Shaping a nanobody against an AraC family regulator

The site on this target, an AraC family transcriptional regulator from Xanthomonadaceae, poses a mixed chemical problem. Aromatic and aliphatic side chains lie among acidic ones, so a binder must cover greasy surface without stranding charged groups away from water.

The target sequence, possibly a single domain of the protein: MRDALELAAVRVTGGYLRPQTLVDGYLRLQAWIDENGIERNTSLLLGMSMDDPDIVPLEDCRYDFACTVPATIKRESGIRRTQIPAAHWATLNCVGDISIVEDAWTHLFRDWLPTSGWQAAALPAIEIFHQRPEVIGWDRFDLDCCLPVVPLAVG

The starting nanobody: QVQLVESGGGLVQAGDSLRLSCAASGLTFSNRIMGWFRQAPGREREFVASISSSGRINYGTDSVKGRFAISRDNAKNTMYLQMNSLKPEDTAVYYCAALRSGGSIPLGPYWGQGTQVTVSS

Computed backbone of the complex, before any changes:
């Protein structure tokens, strides 16, 4: 169970087709963090997958880069504000290339979830970044894959 | 290690057909969205077509829709692009891509090395 998260977020649409837009969106968030004095060592950096590419056309698929913000940051601060409510999260830590991350998501959705006693919640799946991409490169990741879940009804 | 290997490119005349293949290894092919991209000299890489794990197909432009057909054979870990009625403007290096599974950041798909398609008038 994680507490609710207050977020500043940048939405990237169509990142599958134009990967540079993901980098640009990330850098926009980082610029905002710098401009607003967000302490990176006490703020979470995360990504949120908003759309299923099996259902939504690739040019319309949204991915949000976000960071947690303290209550002292004004709501009108030049960036979109959003919240993730308190929820239970099934979590896998990933260190490696994108294939490790993708295998973790496959495991959560296909192997773990169906037999877990949980079902996916109506919230975005998130990645919590432990290393920033501009430090370790965009081909390496150190992150948690977090699947939001609610209990299945028990008879 | 993920590897994507394109084949089937070549030099052809306008109006001809070609069939490109992309053989994949080192990944769970049946769970991937697979795609074709192309890059003509002096232009940015552009999306041609994709096929999802469930078989949903998207085409990048109206100019390829109806002439190109994407398909996949999960038993052979292979994706295909059938290109009919080829035009000189189809000249490009064609790249196979393995796109993300659900949940992951869509940055950095796996790419093949590319196969050249040249269509002379």
């Amino acid at each position: 169970m994680r507490d609710a998260l207050e977020l500043a977020a940048v939405r990237v649409t169509g990142g599958y087709l134009r990967p540079q837009t993901l980098v640009d969106g990330y850098l926009r968030l980082q610029a905002w963090i710098d401009e607003n004095g967000i302490e990176r060592n006490t703020s979470l950096l995360l990504g949120m997958s908003m759309d299923d590419p099996d259902i939504v056309p690739l040019e319309d698929c949204r991915y949000d880069f976000a960071c947690t913000v303290p209550a002292t940051i004004k709501r009108e601060s030049g960036i979109r504000r959003t919240q993730i409510p308190a929820a239970h999260w099934a979590t896998l830590n990933c260190v490696g290339d994108i294939s490790i991350v993708e295998d973790a998501w496959t495991h959560l959705f296909r192997d773990w979830l169906p037999t877990s006693g949980w079902q996916a919640a109506a919230l975005p799946a998130i990645e919590i970044f432990h290393q920033r991409p501009e430090v370790i490169g965009w081909d390496r990741f150190d992150l948690d894959c977090c699947l939001p879940v609610v209990p299945l009804a028990v008879g | 290690q993920v590897q994507l290997v394109e084949s089937g490119g070549g030099l052809v005349q306008a109006g001809d057909s070609l069939r490109l293949s992309c053989a994949a290894s080192g990944l769970t092919f049946s769970n991937r969205i697979m795609g074709w991209f192309r890059q003509a000299p002096g232009r940015e890489r552009e999306f041609v077509a994709s096929i999802s794990s469930s078989g949903r197909i998207n085409y990048g432009t109206d100019s390829v829709k109806g002439r190109f057909a994407i398909s996949r054979d999960n038993a052979k870990n292979t994706m295909y692009l059938q290109m009919n009625s080829l035009k000189p403007e189809d000249t490009a290096v064609y790249y196979c891509a393995a796109l993300r599974s659900g949940g992951s950041i869509p940055l950095g798909p796996y790419w093949g090395q590319g196969t050249q398609v040249t269509v002379s008038s």

Every structure and binding outcome here is computed, not measured. Numbering runs sequentially along each chain, without an antibody scheme. All substitutions are in the nanobody's CDR loops, and each mutant is built on and compared with the best design so far.

What does Pro109→Asn do in CDR3? The proline has no assignable contacts, because the starting design cannot be placed reliably on the target. The mutant outperforms the start in silico, and Asn109 is carried forward. It hydrogen-bonds to the backbone of target Tyr16. Asparagine offers hydrogen-bond donors that proline lacks, and it may also free the loop to settle.

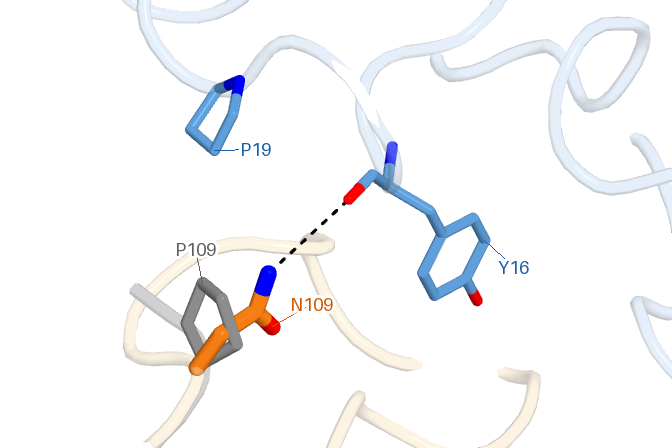
Pro109→Asn near target Tyr16 and Pro19, with the old side chain gray, the new one orange and target residues blue. Only one of the repeated predictions is pictured each time, with dashes for its possible hydrogen bonds; the text follows the consensus of the predictions, so the two can differ.

How does Arg56→Glu + Ser101→Thr fare? In CDR2, Arg56 lies against target Asp54 and Ile55 and bonds to the Ile55 backbone, while the backbone of Ser101 in CDR3 bonds to target Tyr16. The pair is computed to be unfavorable and is dropped. No dependable binding geometry remains. Glutamate may be repelled by Asp54, although the threonine could also contribute.

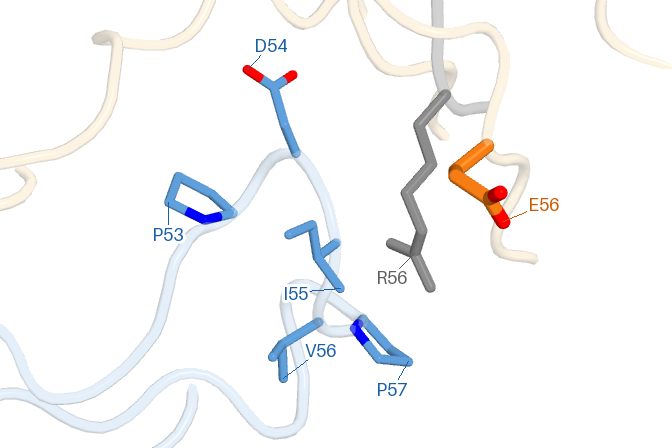
Arg56→Glu beside target Pro53, Asp54, Ile55, Val56 and Pro57.

What follows from Gly108→Ala? This CDR3 glycine only grazes target Ile98. The mutant underperforms in silico and is set aside. Its placement becomes uncertain, which so faint a contact does not explain; an effect on loop shape is possible.

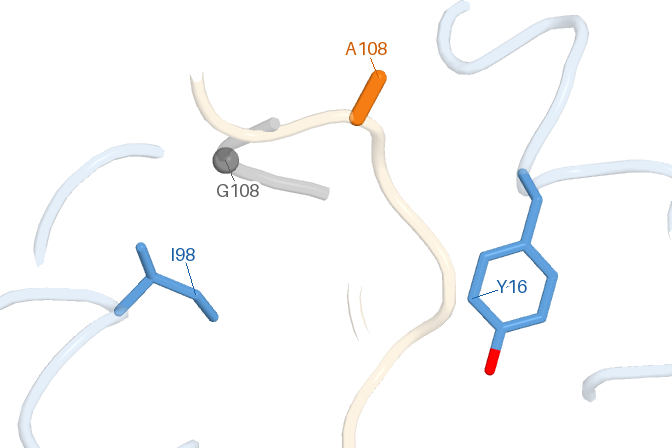
Gly108→Ala, overlaid on the earlier design's pose, near target Tyr16 and Ile98.

What about Arg32→Gly + Ser52→Asn? Arg32 in CDR1 forms a salt bridge with target Glu102, and Ser52 in CDR2 hydrogen-bonds to target Asp54. The pair is computed to be neutral and is not kept. Gly32 makes no consistent contact, but Asn52 stays against Asp54 and bonds to its backbone. Binder Ile33 and Leu99 gain contacts with target Asp54 and Leu58, respectively, perhaps offsetting the lost bridge and some lost contact with target Ile98.

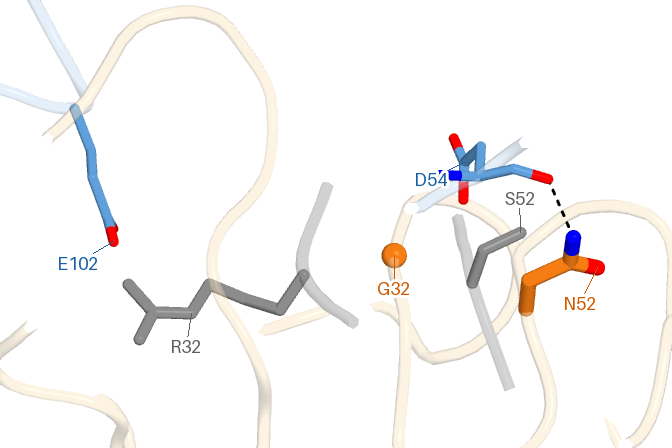
Ser52→Asn and Arg32→Gly with target Asp54 and Glu102.

Does Ser30→Thr matter? This CDR1 serine just brushes target Arg110. The mutant performs about equally in silico, so serine stays. Thr30 finds no regular partner, and binder Arg32 and Arg100 lose some contact with the target. The position appears peripheral.

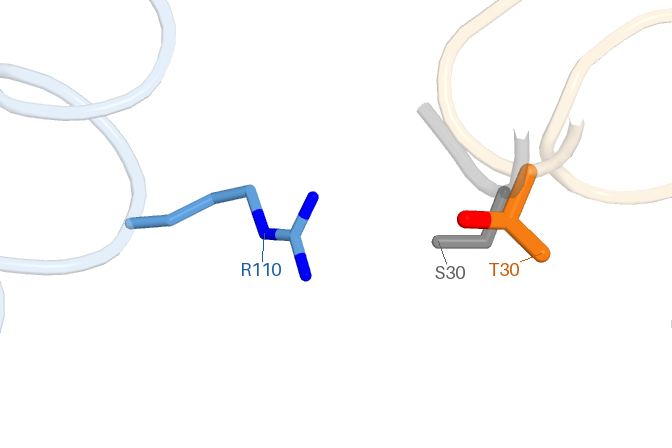
Ser30→Thr near target Arg110.

How does Ser52→His compare? The serine rests against target Asp54 and hydrogen-bonds to it. Histidine is computed to be unfavorable and is discarded. The nanobody no longer docks reliably. Since asparagine was tolerated in an earlier pair, this spot may admit a compact polar group more readily than a ring.

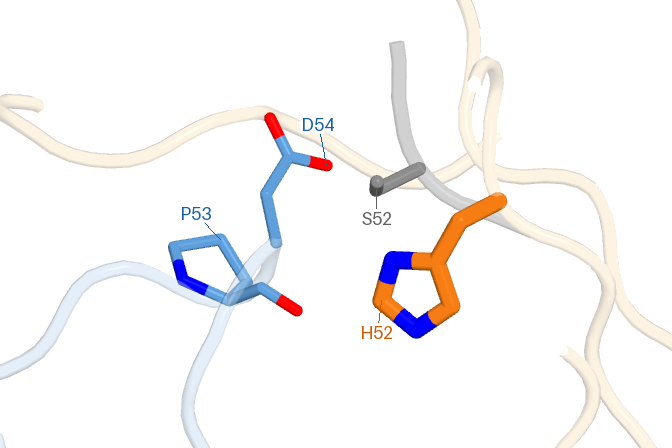
Ser52→His beside target Pro53 and Asp54.

What happens with Ser104→Arg + Asn109→Pro? Ser104 in CDR3 lightly contacts target Tyr16, Ser49, Tyr63, Val101, Trp105 and Glu127, and Asn109 bonds to the Tyr16 backbone. In silico the mutant underperforms, and neither change is retained. Its position on the target is unresolved. Restoring the starting proline could be enough to cause this, though arginine may also crowd the enclosed space around Ser104.

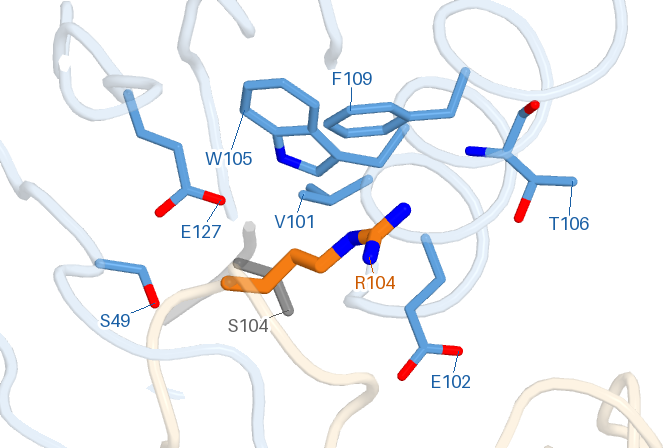
Ser104→Arg among target Ser49, Val101, Glu102, Trp105, Thr106, Phe109 and Glu127.

Where does Ser52→Arg + Gly108→Lys lead? Ser52 bonds to target Asp54, and Gly108 skims target Ile98. The combination is computed to be unfavorable and is left behind. No trustworthy complex emerges, despite the positive charge offered to Asp54. Each position has already responded poorly to a larger residue, so either change could be responsible.

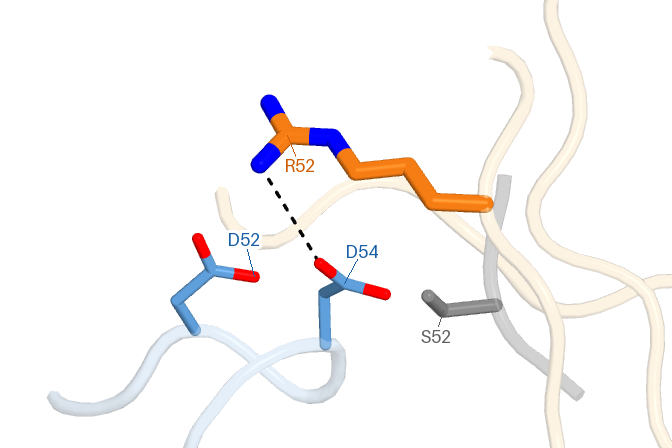
Ser52→Arg near target Asp52 and Asp54.

What is the effect of Ser30→Gln + Arg56→Tyr? Ser30 sits at the fringe of target Arg110, while Arg56 contacts target Asp54 and Ile55. The computed outcome is essentially unchanged, and the pair is not adopted. Gln30 remains marginal, and Tyr56 lies against Asp54 without the bond to Ile55. A positive charge at binder position 56 therefore seems dispensable.

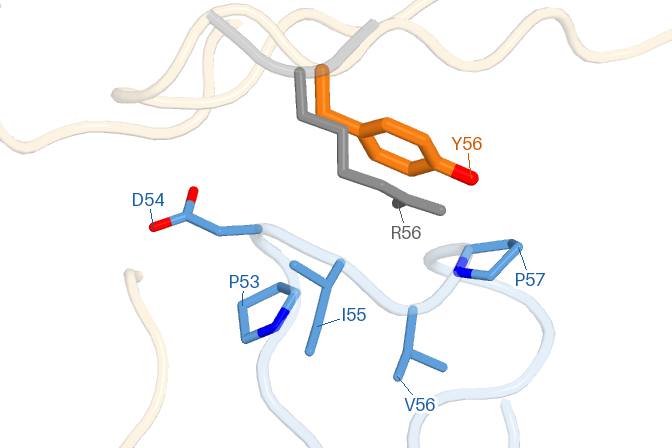
Arg56→Tyr beside target Pro53, Asp54, Ile55, Val56 and Pro57.

How does Arg100→Lys turn out? This CDR3 arginine leans on target Ile98 and Glu102, bonding to the backbone of the first and forming a salt bridge with the second. Lysine comes out about level in silico, so arginine remains. Lys100 touches both residues but makes neither polar interaction, suggesting that those interactions add little overall.

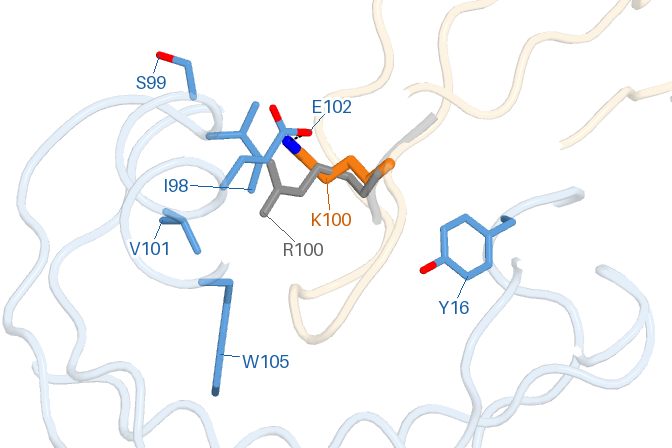
Arg100→Lys with target Tyr16, Ile98, Ser99, Val101, Glu102 and Trp105.

What comes of Ser104→Arg + Leu107→Tyr? Ser104 is loosely surrounded by target residues including Trp105 and Glu127, and Leu107 in CDR3 nestles against target Pro19, Leu22 and Trp138. The mutant underperforms in silico and is not pursued. The model cannot settle on a docking arrangement. Both mutants containing Arg104 do poorly, which fits crowding there, but it is never tested alone, and tyrosine may be too bulky or polar for the leucine's place.

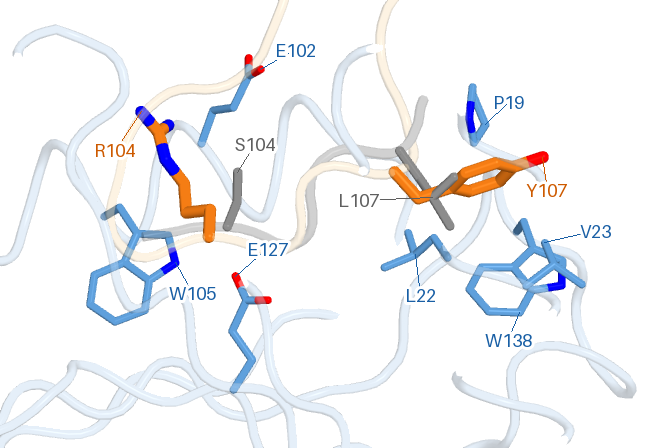
Leu107→Tyr and Ser104→Arg among target Pro19, Leu22, Val23, Glu102, Trp105, Glu127 and Trp138.

What does Gly103→Asn change? This CDR3 glycine uses its backbone to hydrogen-bond to target Ser49 and Trp105. The substitution is computed to be favorable and joins the best design so far. Asn103 keeps the Ser49 bond and now presses against target Trp105 and Phe109, while the backbone of binder Gly102 also reaches Ser49. The side chain probably fills space beside the aromatic rings that glycine leaves empty.

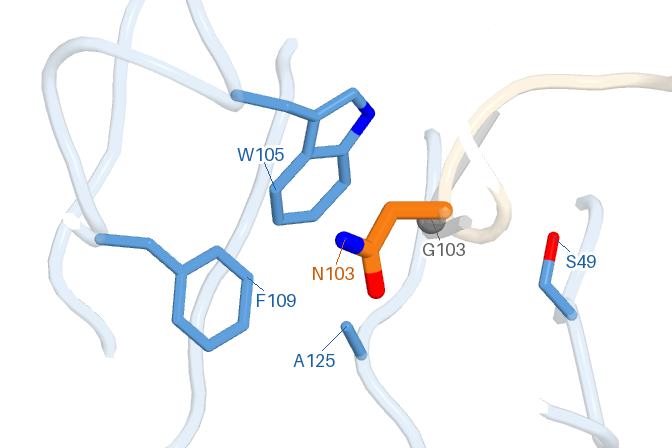
Gly103→Asn near target Ser49, Trp105, Phe109 and Ala125.

What results from Arg32→Lys + Gly108→Pro? Arg32 pairs its charge with target Glu102, and Gly108 makes glancing contact with target Ile98. The computed result is a near tie, and neither substitution is kept. Lys32 preserves the salt bridge, and Pro108 has no persistent partner. Binder Ser104 gains a bond to target Glu127 as binder Asn103 loses its bond to target Ser49. Tolerance of proline, in this altered background, suggests that loop geometry matters more than size alone at position 108.

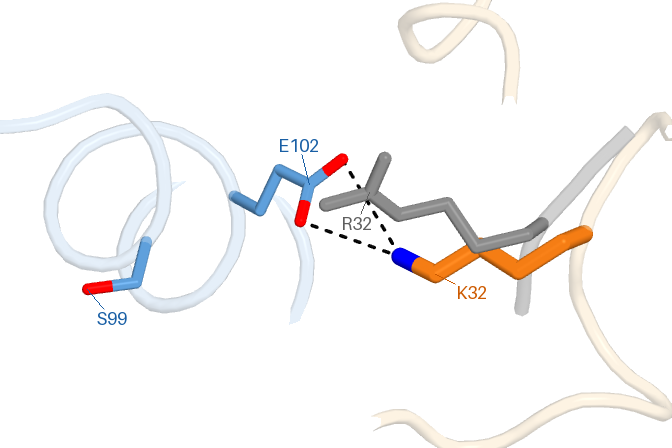
Arg32→Lys near target Ser99 and Glu102.

How does the design respond to Leu99→Ala? This CDR3 leucine sits against target Leu58. The mutant underperforms by a wide margin in silico, so leucine stays. The complex can no longer be modelled with confidence. Shortening the side chain presumably removes a hydrophobic contact and may also weaken support for the loop.

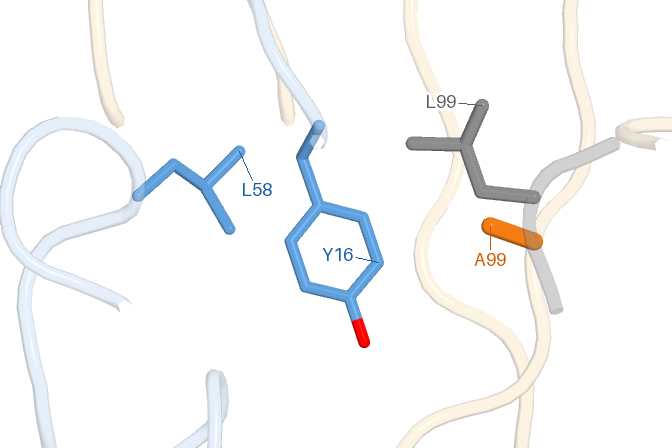
Leu99→Ala near target Tyr16 and Leu58.

What does Asn58→Asp + Arg100→Gly bring? Asn58 in CDR2 contacts target Pro57, and Arg100 lies along target Ile98 and Glu102. The mutant outperforms by a wide margin in silico, and both substitutions go forward. Asp58 only skirts target Pro57 and Leu58, as Gly100 does target Tyr16 and Glu102. The gains appear in CDR1, where Thr28 bonds to target Asp103 and Asn31 to target Asp103 and Thr106, although binder Arg32 loses its salt bridge. Removing the long arginine may let the nanobody reseat, but neither substitution is tested alone.

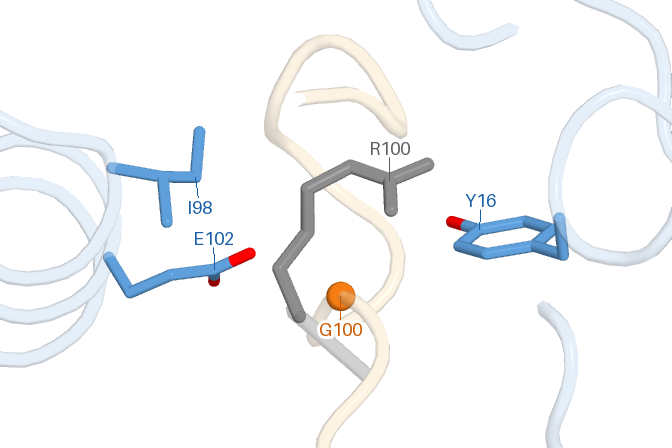
Arg100→Gly with target Tyr16, Ile98 and Glu102.

What difference does Ile105→Val make? This CDR3 isoleucine fits among target Tyr63, Phe65, Phe129 and Phe141, and its backbone bonds to target Glu127. The change is computed to be neutral, and isoleucine is retained. Val105 preserves all these contacts, though binder Leu107 slips away from target Pro19. The aromatic pocket seems to accept either branched side chain.

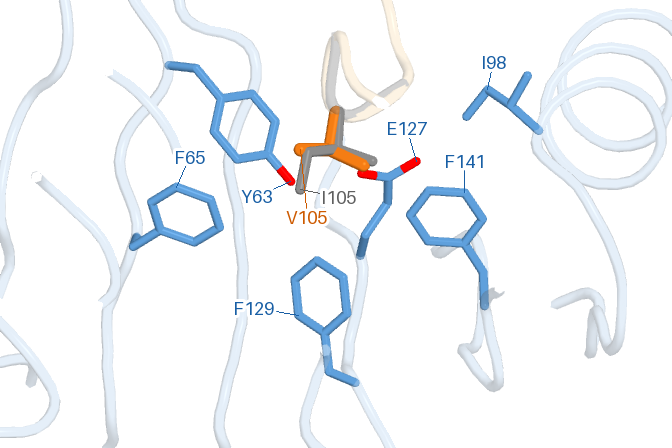
Ile105→Val among target Tyr63, Phe65, Ile98, Glu127, Phe129 and Phe141.

How does Gly102→Thr play out? The backbone of this CDR3 glycine bonds to target Tyr16. The mutant roughly matches the best design so far in silico and is not taken up. Thr102 meets target Pro53, and binder Ser101 takes over the Tyr16 bond while releasing target Glu102. Binder Arg32 regains its salt bridge, but Asn31 loses its bond to target Asp103. These exchanges plausibly cancel.

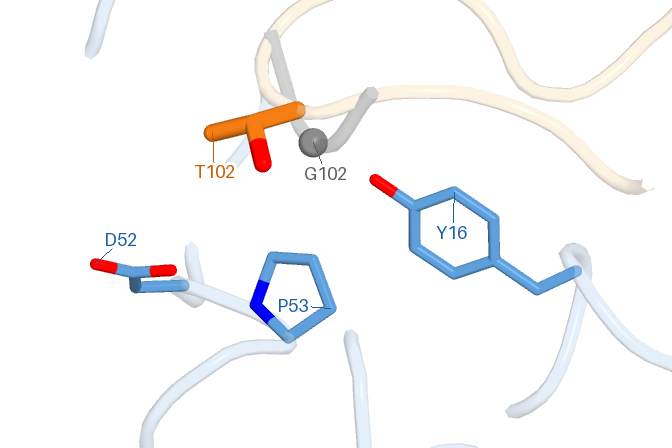
Gly102→Thr near target Tyr16, Asp52 and Pro53.

What happens with Asp58→Met + Pro106→Phe? Asp58 lightly touches target Pro57 and Leu58, while Pro106 in CDR3 tucks against target Gly15, Tyr16, Leu22 and Tyr63. The pair is computed to be strongly unfavorable and is dropped. Met58 rests on Pro57, and Phe106 reaches target Tyr63, Phe65, Glu127, Phe129, Trp138 and Phe141, much of it the pocket used by binder Ile105. Binder Thr28 and Asn31 lose their bonds to target Asp103. The ring may displace the loop and shift the whole fit, though the methionine's share is unknown.

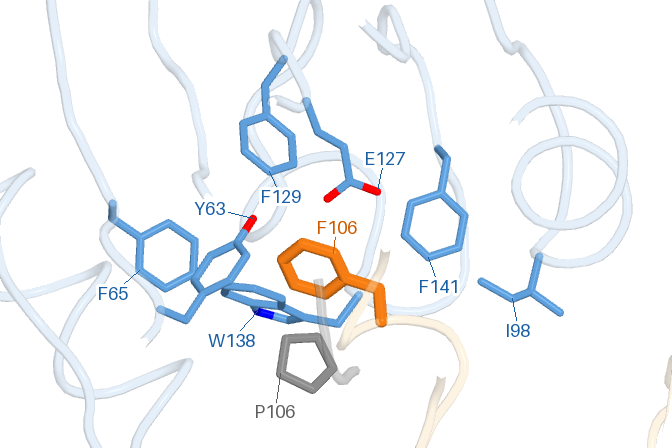
Pro106→Phe among target Tyr63, Phe65, Ile98, Glu127, Phe129, Trp138 and Phe141.

The best design overall carries Asn58→Asp + Arg100→Gly + Gly103→Asn + Pro109→Asn. It far outperforms the start in silico and has a confidently predicted interface.

Its sequence is: QVQLVESGGGLVQAGDSLRLSCAASGLTFSNRIMGWFRQAPGREREFVASISSSGRIDYGTDSVKGRFAISRDNAKNTMYLQMNSLKPEDTAVYYCAALGSGNSIPLGNYWGQGTQVTVSS

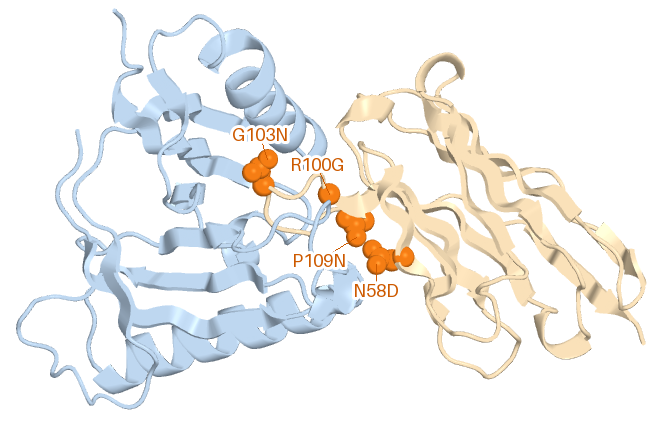
The whole final complex, with the target pale blue, the binder pale orange and side chains that differ from the start shown as orange spheres.

For this target, the predictions favor a compact hydrophobic stretch in CDR3. Binder position 105 takes isoleucine or valine in the pocket of target Tyr63, Phe65, Phe129 and Phe141. Binder Pro106 covers target Gly15, Tyr16 and Leu22, and binder Leu107 meets target Pro19, Leu22 and Trp138. Binder Asn103 adds contact with target Trp105 and Phe109. Leucine at 99 and asparagine at 109 are also preferred, although neither makes a steady contact in the final model.

Around this core, the predictions favor small, neutral hydrogen-bonding side chains facing the target's acids: binder Thr28 and Asn31 at Asp103, Ser52 and Ser54 at Asp54, and Ser101 and Ser104 at Glu102. Salt bridges appear dispensable, and the binder does best with Gly100 and Asp58 together. The computed results argue against histidine at binder position 52 and alanine at 99 or 108. With less certainty, because they come only in pairs, they also discourage glutamate at 56, arginine at 52 or 104, lysine at 108 and aromatic rings at 106 or 107.